# Nanobody mutations against a ketosteroid isomerase-like protein

The target was a ketosteroid isomerase-like protein from Actinomycetes.

Target sequence: MDAPTAIRKICDAWIAGDNSRIAELFAEDGIFVDPLHERTLTGPADILTTNQPGVDALTEVTIELHHLLGTGDLALAEGRMSAKIVANGALMDFEFAMVAETRDGLISRLTEYFDTAPLH

Starting nanobody, numbered sequentially along the chain: QVQLQESGGGLVQAGGSLRLSCAASGRDFDGYNFGWFRQAPGKEREFVAAISPSGGRTKYVDSVKGRFTISRDNSKNTVYLEMNSLKPEDTAVYYCGAMLWWGGRVRDEDYVLYWGQGTQVTVSS

Structure prediction before any mutation:
């Protein structure tokens, strides 16, 4: 699995609402860097426990990739994500970017950036 | 689940100050963004301020910028709103909310997963 493929599989797992599919893409020492939440998760077990509330909060997830660039062990994507919040039915809609690094066919580092500018 | 309880509201004269607290119980306080919202009589609930998990990022509605300060103490599972130079138009029930995300293209209150019960702030002239 190269880095561009890893990004597509991450998106597919978010669309499916399946955090186990997210976690299994990571190496045991792979890091999931989340600057918005000011946290870094390490390895599949950490992702399974710590990322689950974010996955559970959303349904009807769609992702449109505008650009996917890179080859081999490094890729960058930007796109748009829409979802419905399970608790109140509100629609979330934001632009995002991802940077993925792979090693030995697994994710060694994934960073997710979200546009947090308010639109009221 | 996260349970939230606001306190520190009350009656204050215009130009005065109040400090609101939002005590959280439950799991993963450190992982949530928090916001303060307010609802005046006959109006919709509106965004006031938000703070990231570490406290390193904050956001304010323009009408309170420079007068209100949001902060958090993760060792006490508590979020604060320091309100200075209060005006009669600040009169409302103030709510805290726990969010996994904030910002983007939707209203900030739509990101709130858990709400507190509210505390009344009344600013007299």
């Amino acid at each position: 699995m190269d880095a561009p493929t890893a990004i597509r599989k991450i998106c597919d797992a978010w669309i499916a609402g399946d955090n186990s599919r997210i976690a299994e893409l990571f190496a045991e020492d792979g890091i999931f860097v989340d600057p918005l939440h000011e946290r870094t998760l390490t390895g599949p077990a950490d992702i399974l426990t710590t990322n689950q509330p974010g996955v559970d909060a959303l349904t009807e997830v769609t992702i449109e990739l505008h650009h996917l660039l890179g080859t081999g062990d490094l890729a960058l994507a930007e796109g748009r994500m829409s979802a419905k919040i399970v608790a109140n039915g509100a629609l979330m809609d934001f632009e995002f970017a991802m940077v993925a690094e792979t090693r030995d066919g697994l994710i060694s580092r994934l960073t997710e950036y979200f546009d947090t500018a308010p639109l009221h | 689940q996260v349970q939230l309880q606001e306190s520190g509201g009350g009656l204050v004269q215009a130009g005065g100050s109040l400090r609101l607290s939002c005590a959280a119980s439950g799991r993963d306080f450190d992982g949530y963004n928090f916001g303060w919202f307010r609802q005046a009589p006959g109006k919709e609930r509106e965004f006031v301020a938000a703070i990231s998990p570490s406290g390193g990022r904050t956001k304010y509605v323009d009408s309170v910028k420079g007068r209100f300060t949001i902060s958090r103490d993760n060792s006490k599972n508590t979020v604060y709103l320091e309100m200075n130079s209060l005006k009669p138009e600040d009169t409302a029930v103030y709510y805290c909310g726990a969010m996994l995300w904030w910002g983007g293209r939707v209203r900030d209150e739509d990101y709130v997963l858990y709400w507190g019960q509210g505390t009344q702030v009344t600013v007299s002239s």

All structures and effects on binding were predicted by computer rather than measured.

## Step 1

The nanobody mutations G56->R + K59->F + G104->R left predicted affinity about the same. The starting design had no reliable binding position, whereas this variant did. In CDR2, R56 formed a salt bridge with target E38 and F59 grazed target L119; in CDR3, R104 hydrogen-bonded to target A117, backbone to backbone. These contacts brought no clear advantage, so the starting sequence remained the working design.

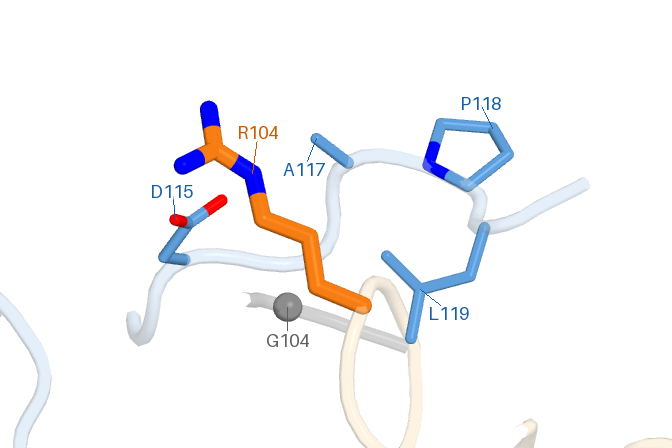
G104->R near target D115, A117, P118 and L119 (blue), with the old residue (gray) overlaid on the pose of the new (orange). These views use one predicted model apiece and draw its polar contacts as dashes; only those that persist from model to model count as bonds in the text.

## Step 2

With R57->Y + K59->R + W101->I, predicted affinity hardly moved. Relocating positive charge within CDR2 and shrinking a CDR3 aromatic left the binding position unresolved, and the mutations were dropped.

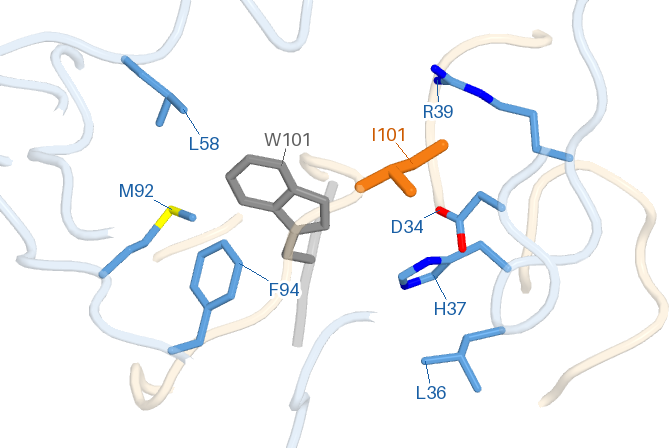
W101->I with target L36, H37, L58, M92 and F94.

## Step 3

S52->N + W101->Y + V112->D was expected to hurt binding and was discarded. Both CDR3 mutations reduced hydrophobic surface, but no dependable contacts showed whether that mattered.

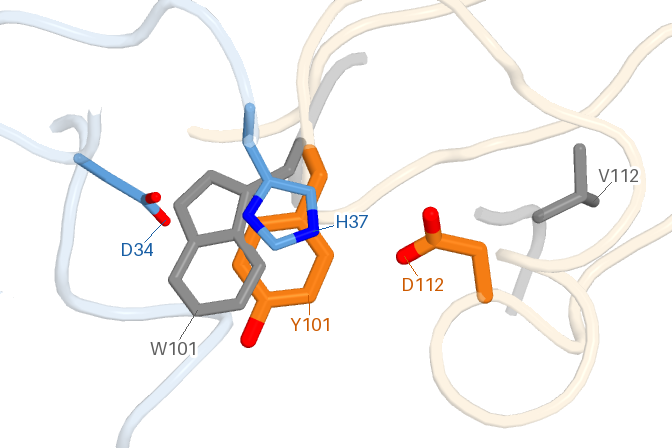
W101->Y + V112->D with target D34 and H37, the old binder overlaid on the new pose.

## Step 4

Predicted affinity fell with P53->L + G104->N + L113->R. CDR2 lost a rigid proline, while CDR3 lost a flexible glycine and gained a charge. The variant's placement was too uncertain to suggest a cause, and it was set aside.

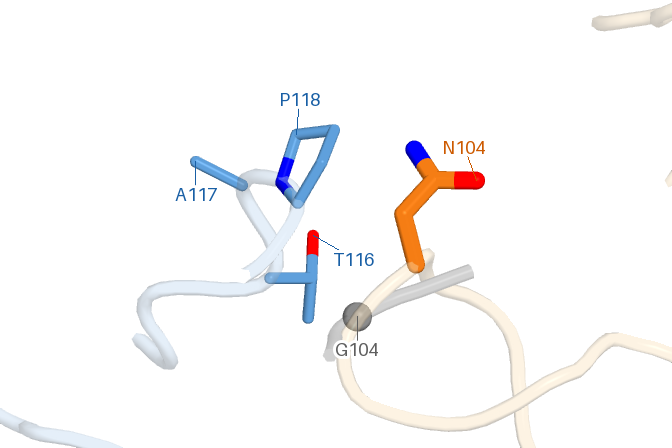
G104->N near target T116, A117 and P118, the old binder superimposed.

## Step 5

W102->Q + G103->Q + R107->E lowered predicted affinity and was not kept. CDR3 became more polar and one charge was reversed, without a well-defined interface emerging.

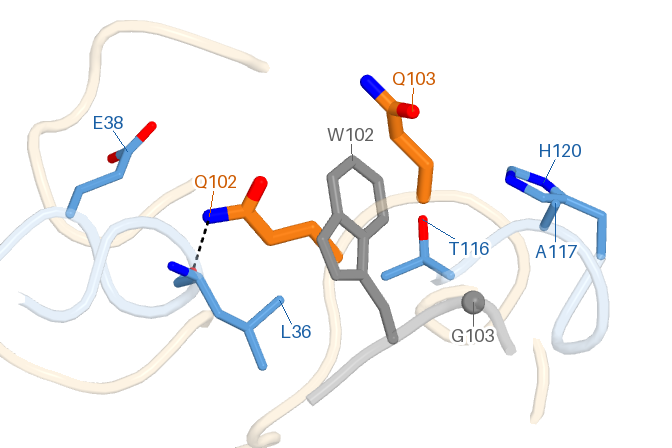
W102->Q + G103->Q with target L36, E38, T116, A117 and H120.

## Step 6

For G104->I + L113->W, predicted affinity was lower. Extra hydrophobic bulk at these CDR3 positions did not settle the nanobody on the target, and the working design stood.

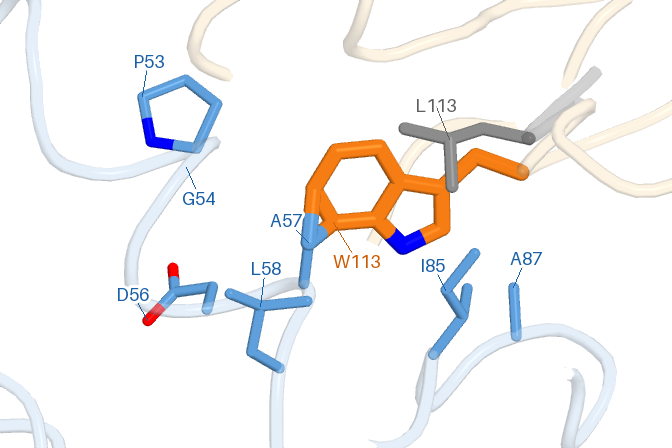
L113->W with target P53, A57, L58 and I85.

## Step 7

V106->N + Y111->I was expected to hurt binding. CDR3 traded a small hydrophobic side chain for an amide and lost an aromatic ring. No trustworthy contacts explained the result, and neither mutation was retained.

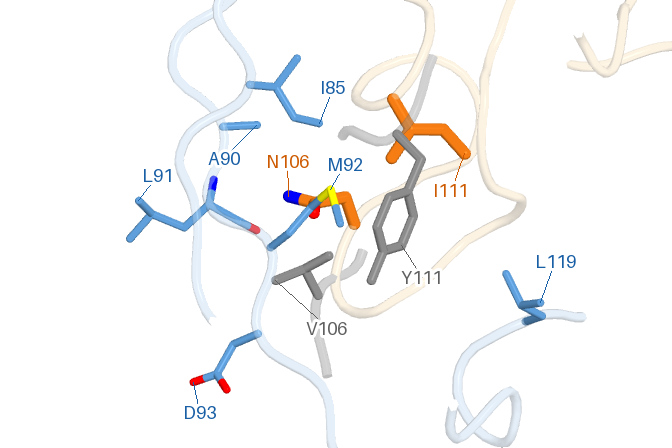
V106->N + Y111->I with target I85, L91, M92 and L119.

## Step 8

After S52->Y + K59->S + D110->G, predicted affinity was essentially level. The variant did adopt a defined position: in CDR2, Y52 lay against target L36 and H37, while S59 made no lasting contact. In CDR3, the G110 backbone hydrogen-bonded to target N88. The working design was still the starting sequence.

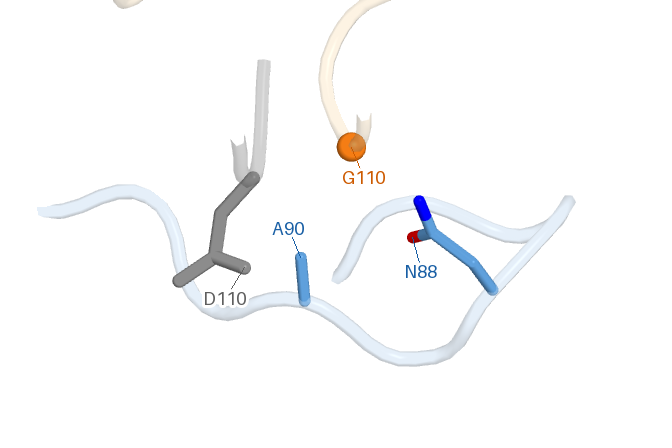
D110->G beside target N88 and A90.

## Step 9

K59->M + G103->Q + D110->F made predicted affinity fall and was rejected. Two charges and a glycine were removed, but the complex remained too uncertain to interpret.

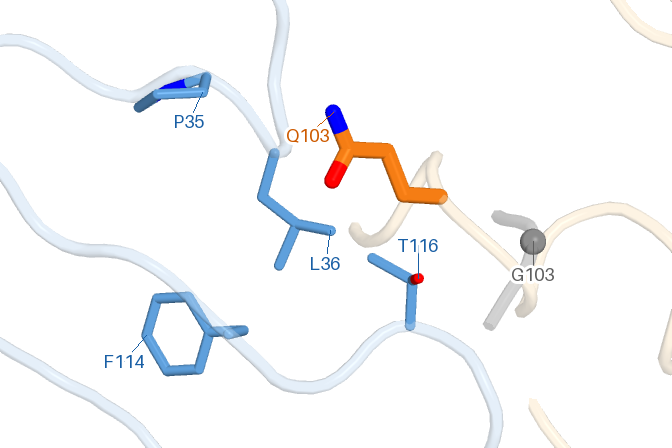
G103->Q with target P35, L36, F114 and T116, the old binder superimposed.

## Step 10

With S52->L + G104->T, predicted affinity rose. Unlike the starting design, this nanobody sat in a well-defined position. L52 in CDR2 rested against target H37 and E38, and T104 in CDR3 just brushed target A117. Leucine offers more nonpolar surface than serine, which may have suited the histidine ring, although neither mutation was tested alone. Both entered the working design.

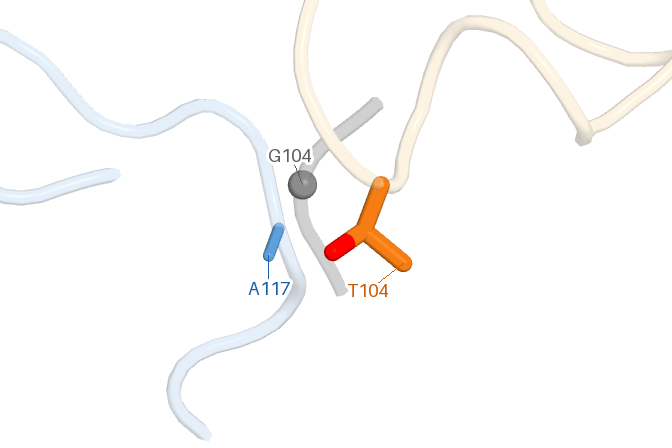
G104->T beside target A117, the old binder overlaid on the new pose.

## Step 11

R57->K + Y111->F + V112->L sent predicted affinity sharply lower. In the working design, R57 in CDR2 formed a salt bridge with target E38. In CDR3, Y111 lay against target I85 and M92 and hydrogen-bonded to the backbone of target L91, while V112 only grazed target N88.

Lysine keeps the charge but lacks arginine's broad hydrogen-bonding group, and phenylalanine lacks tyrosine's hydroxyl. Either difference might explain why the variant lost its defined position. It was discarded.

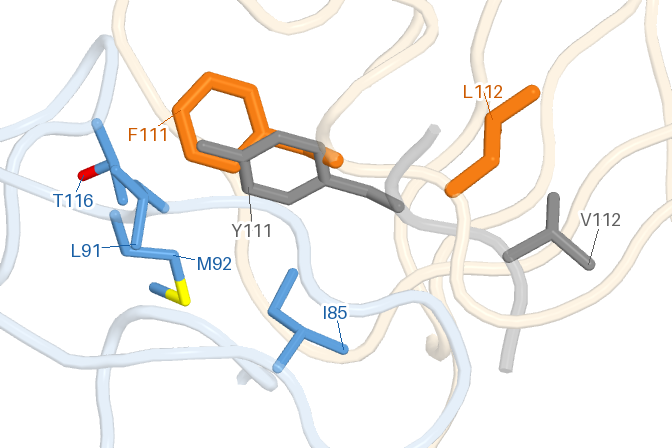
Y111->F + V112->L with target I85, L91, M92 and T116.

## Step 12

Predicted affinity also fell steeply with R57->N + Y111->F, again leaving no reliable placement. Neutral asparagine could not replace the salt bridge to target E38. V112 was intact this time, pointing to position 57, position 111 or both, and the working design kept R57 and Y111.

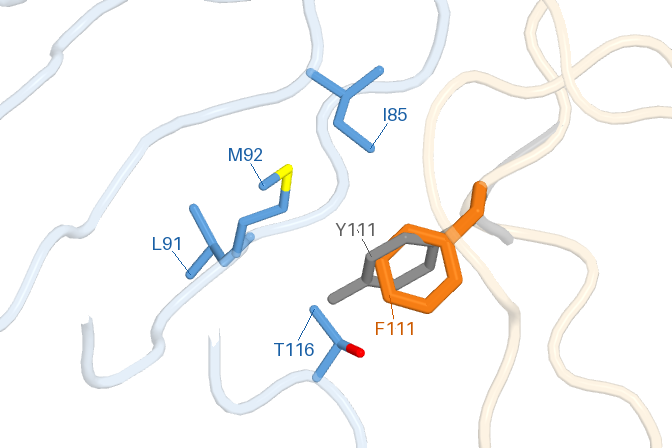
Y111->F with target I85, L91, M92 and T116.

## Step 13

D110->L + Y111->E + L113->F was expected to hurt binding badly. Beforehand, these CDR3 residues supplied a backbone hydrogen bond to target N88, a ring against target I85 and M92, and a leucine against target A57. Afterwards, no position was dependable. Glutamate probably suited that nonpolar patch poorly, though the other mutations may have contributed. None was kept.

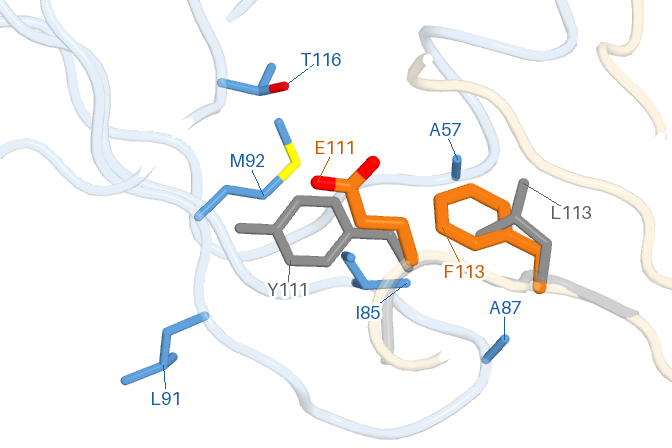
Y111->E + L113->F overlaid on the earlier pose, with target A57, I85, L91 and M92.

## Step 14

P53->L + W101->R + G103->V raised predicted affinity greatly, and the nanobody shifted on the target. In CDR3, W101 had contacted a largely hydrophobic patch including target L58, I85, M92 and F114. R101 instead reached polar partners, forming a salt bridge with target E112 and hydrogen bonds to target N51 and the T50 backbone. Its own backbone bonded to target H37. These interactions plausibly outweighed the nearby positive charge of target R39.

In CDR2, P53 had made no persistent contact, whereas L53 leaned on target H37 and R39. V103 lightly touched target M92, where glycine had lacked a steady partner. Binder L52 exchanged target E38 for L36, and S54 gained a hydrogen bond to the target H37 backbone. All three mutations joined the working design, their separate contributions unknown.

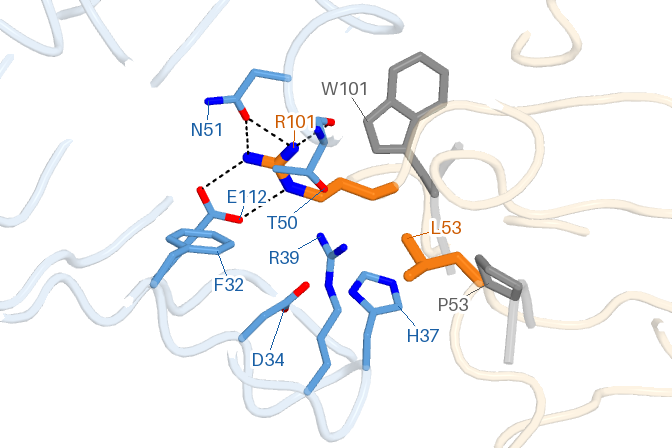
W101->R + P53->L with target H37, R39, T50, N51 and E112.

## Step 15

For S54->A + R57->H + R101->G, predicted affinity was far lower, and the defined placement disappeared. Alanine removed the hydroxyl that bonded to target H37, mostly neutral histidine was a doubtful partner for target E38, and glycine deleted the side chain reaching target N51 and E112. Losing several polar anchors together probably explained the fall. The working design was unchanged.

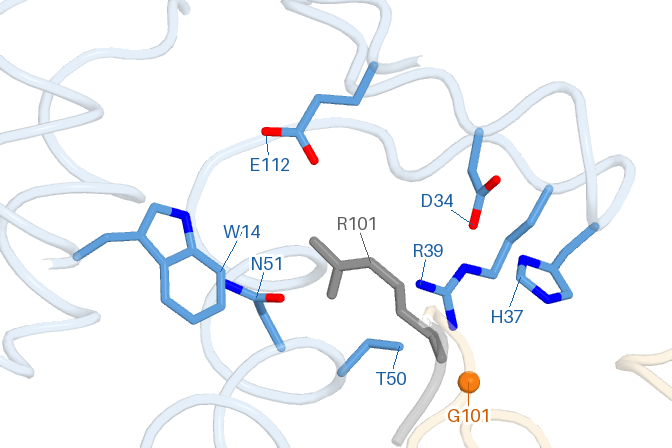
R101->G with target H37, R39, T50, N51 and E112.

## Step 16

N33->I + W102->F + D110->N was expected to help binding and was carried forward. In CDR1, N33 had scarcely reached target H37, whereas I33 packed against it. In CDR3, F102 kept tryptophan's contacts with target W14, F94 and F114, but gave up contact with target G54 and a hydrogen bond to target E112. N110 preserved the backbone bond to target N88.

Elsewhere, R101 gained packing against target F32, V106 met target L119, and the L53 backbone bonded to target H37. The S54 bond to target H37, the R101 bond to target T50 and the L53 contact with target R39 were lost. Better nonpolar packing may have outweighed these losses, but no single mutation could be credited.

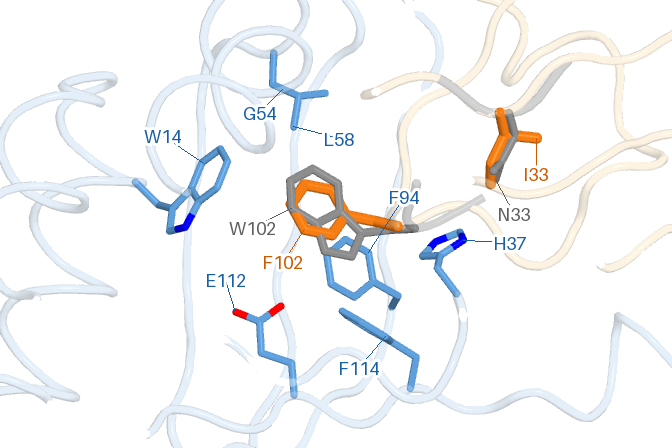
W102->F + N33->I with target W14, H37, F94, E112 and F114.

## The final design and what the predictions favored

The best design overall came from step 16: QVQLQESGGGLVQAGGSLRLSCAASGRDFDGYIFGWFRQAPGKEREFVAAILLSGGRTKYVDSVKGRFTISRDNSKNTVYLEMNSLKPEDTAVYYCGAMLRFVTRVRDENYVLYWGQGTQVTVSS

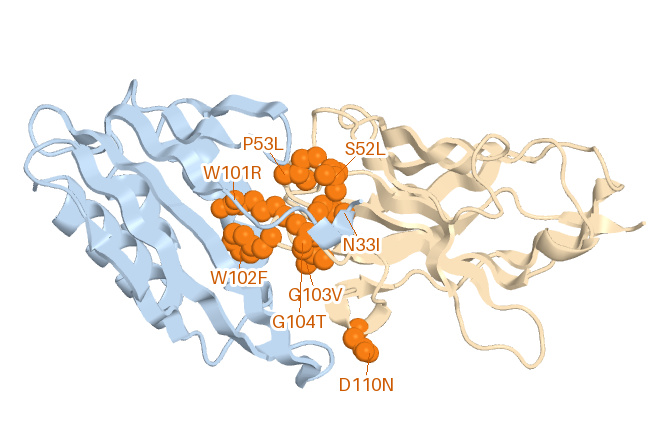
The final complex, with the target pale blue, the nanobody pale orange and side chains that differ from the start as orange spheres.

Predicted affinity ended far higher than it began, through the mutations of steps 10, 14 and 16. Because mutations came in groups, the preferences at individual positions remained inferences.

In CDR3, the predictions favored arginine at 101, long enough to reach target E112 and N51, beside an aromatic at 102 against target W14, F94 and F114. T104 supplied a hydrogen bond to the target D115 backbone and packed against target L36, P118 and L119. Binder L100, Y111 and L113 covered the nonpolar surface around target A57, I85 and M92.

In the other loops, the predictions favored aliphatic side chains at 33, 52 and 53 around target H37, with binder R57 and R27 forming salt bridges to target E38 and D56, respectively. They disfavored every combination that replaced Y111 and, once the interface had formed, every one that replaced R57, even conservatively. The modelled preference was to add packing around these residues and R101, and to avoid stripping away their charges or hydrogen bonds.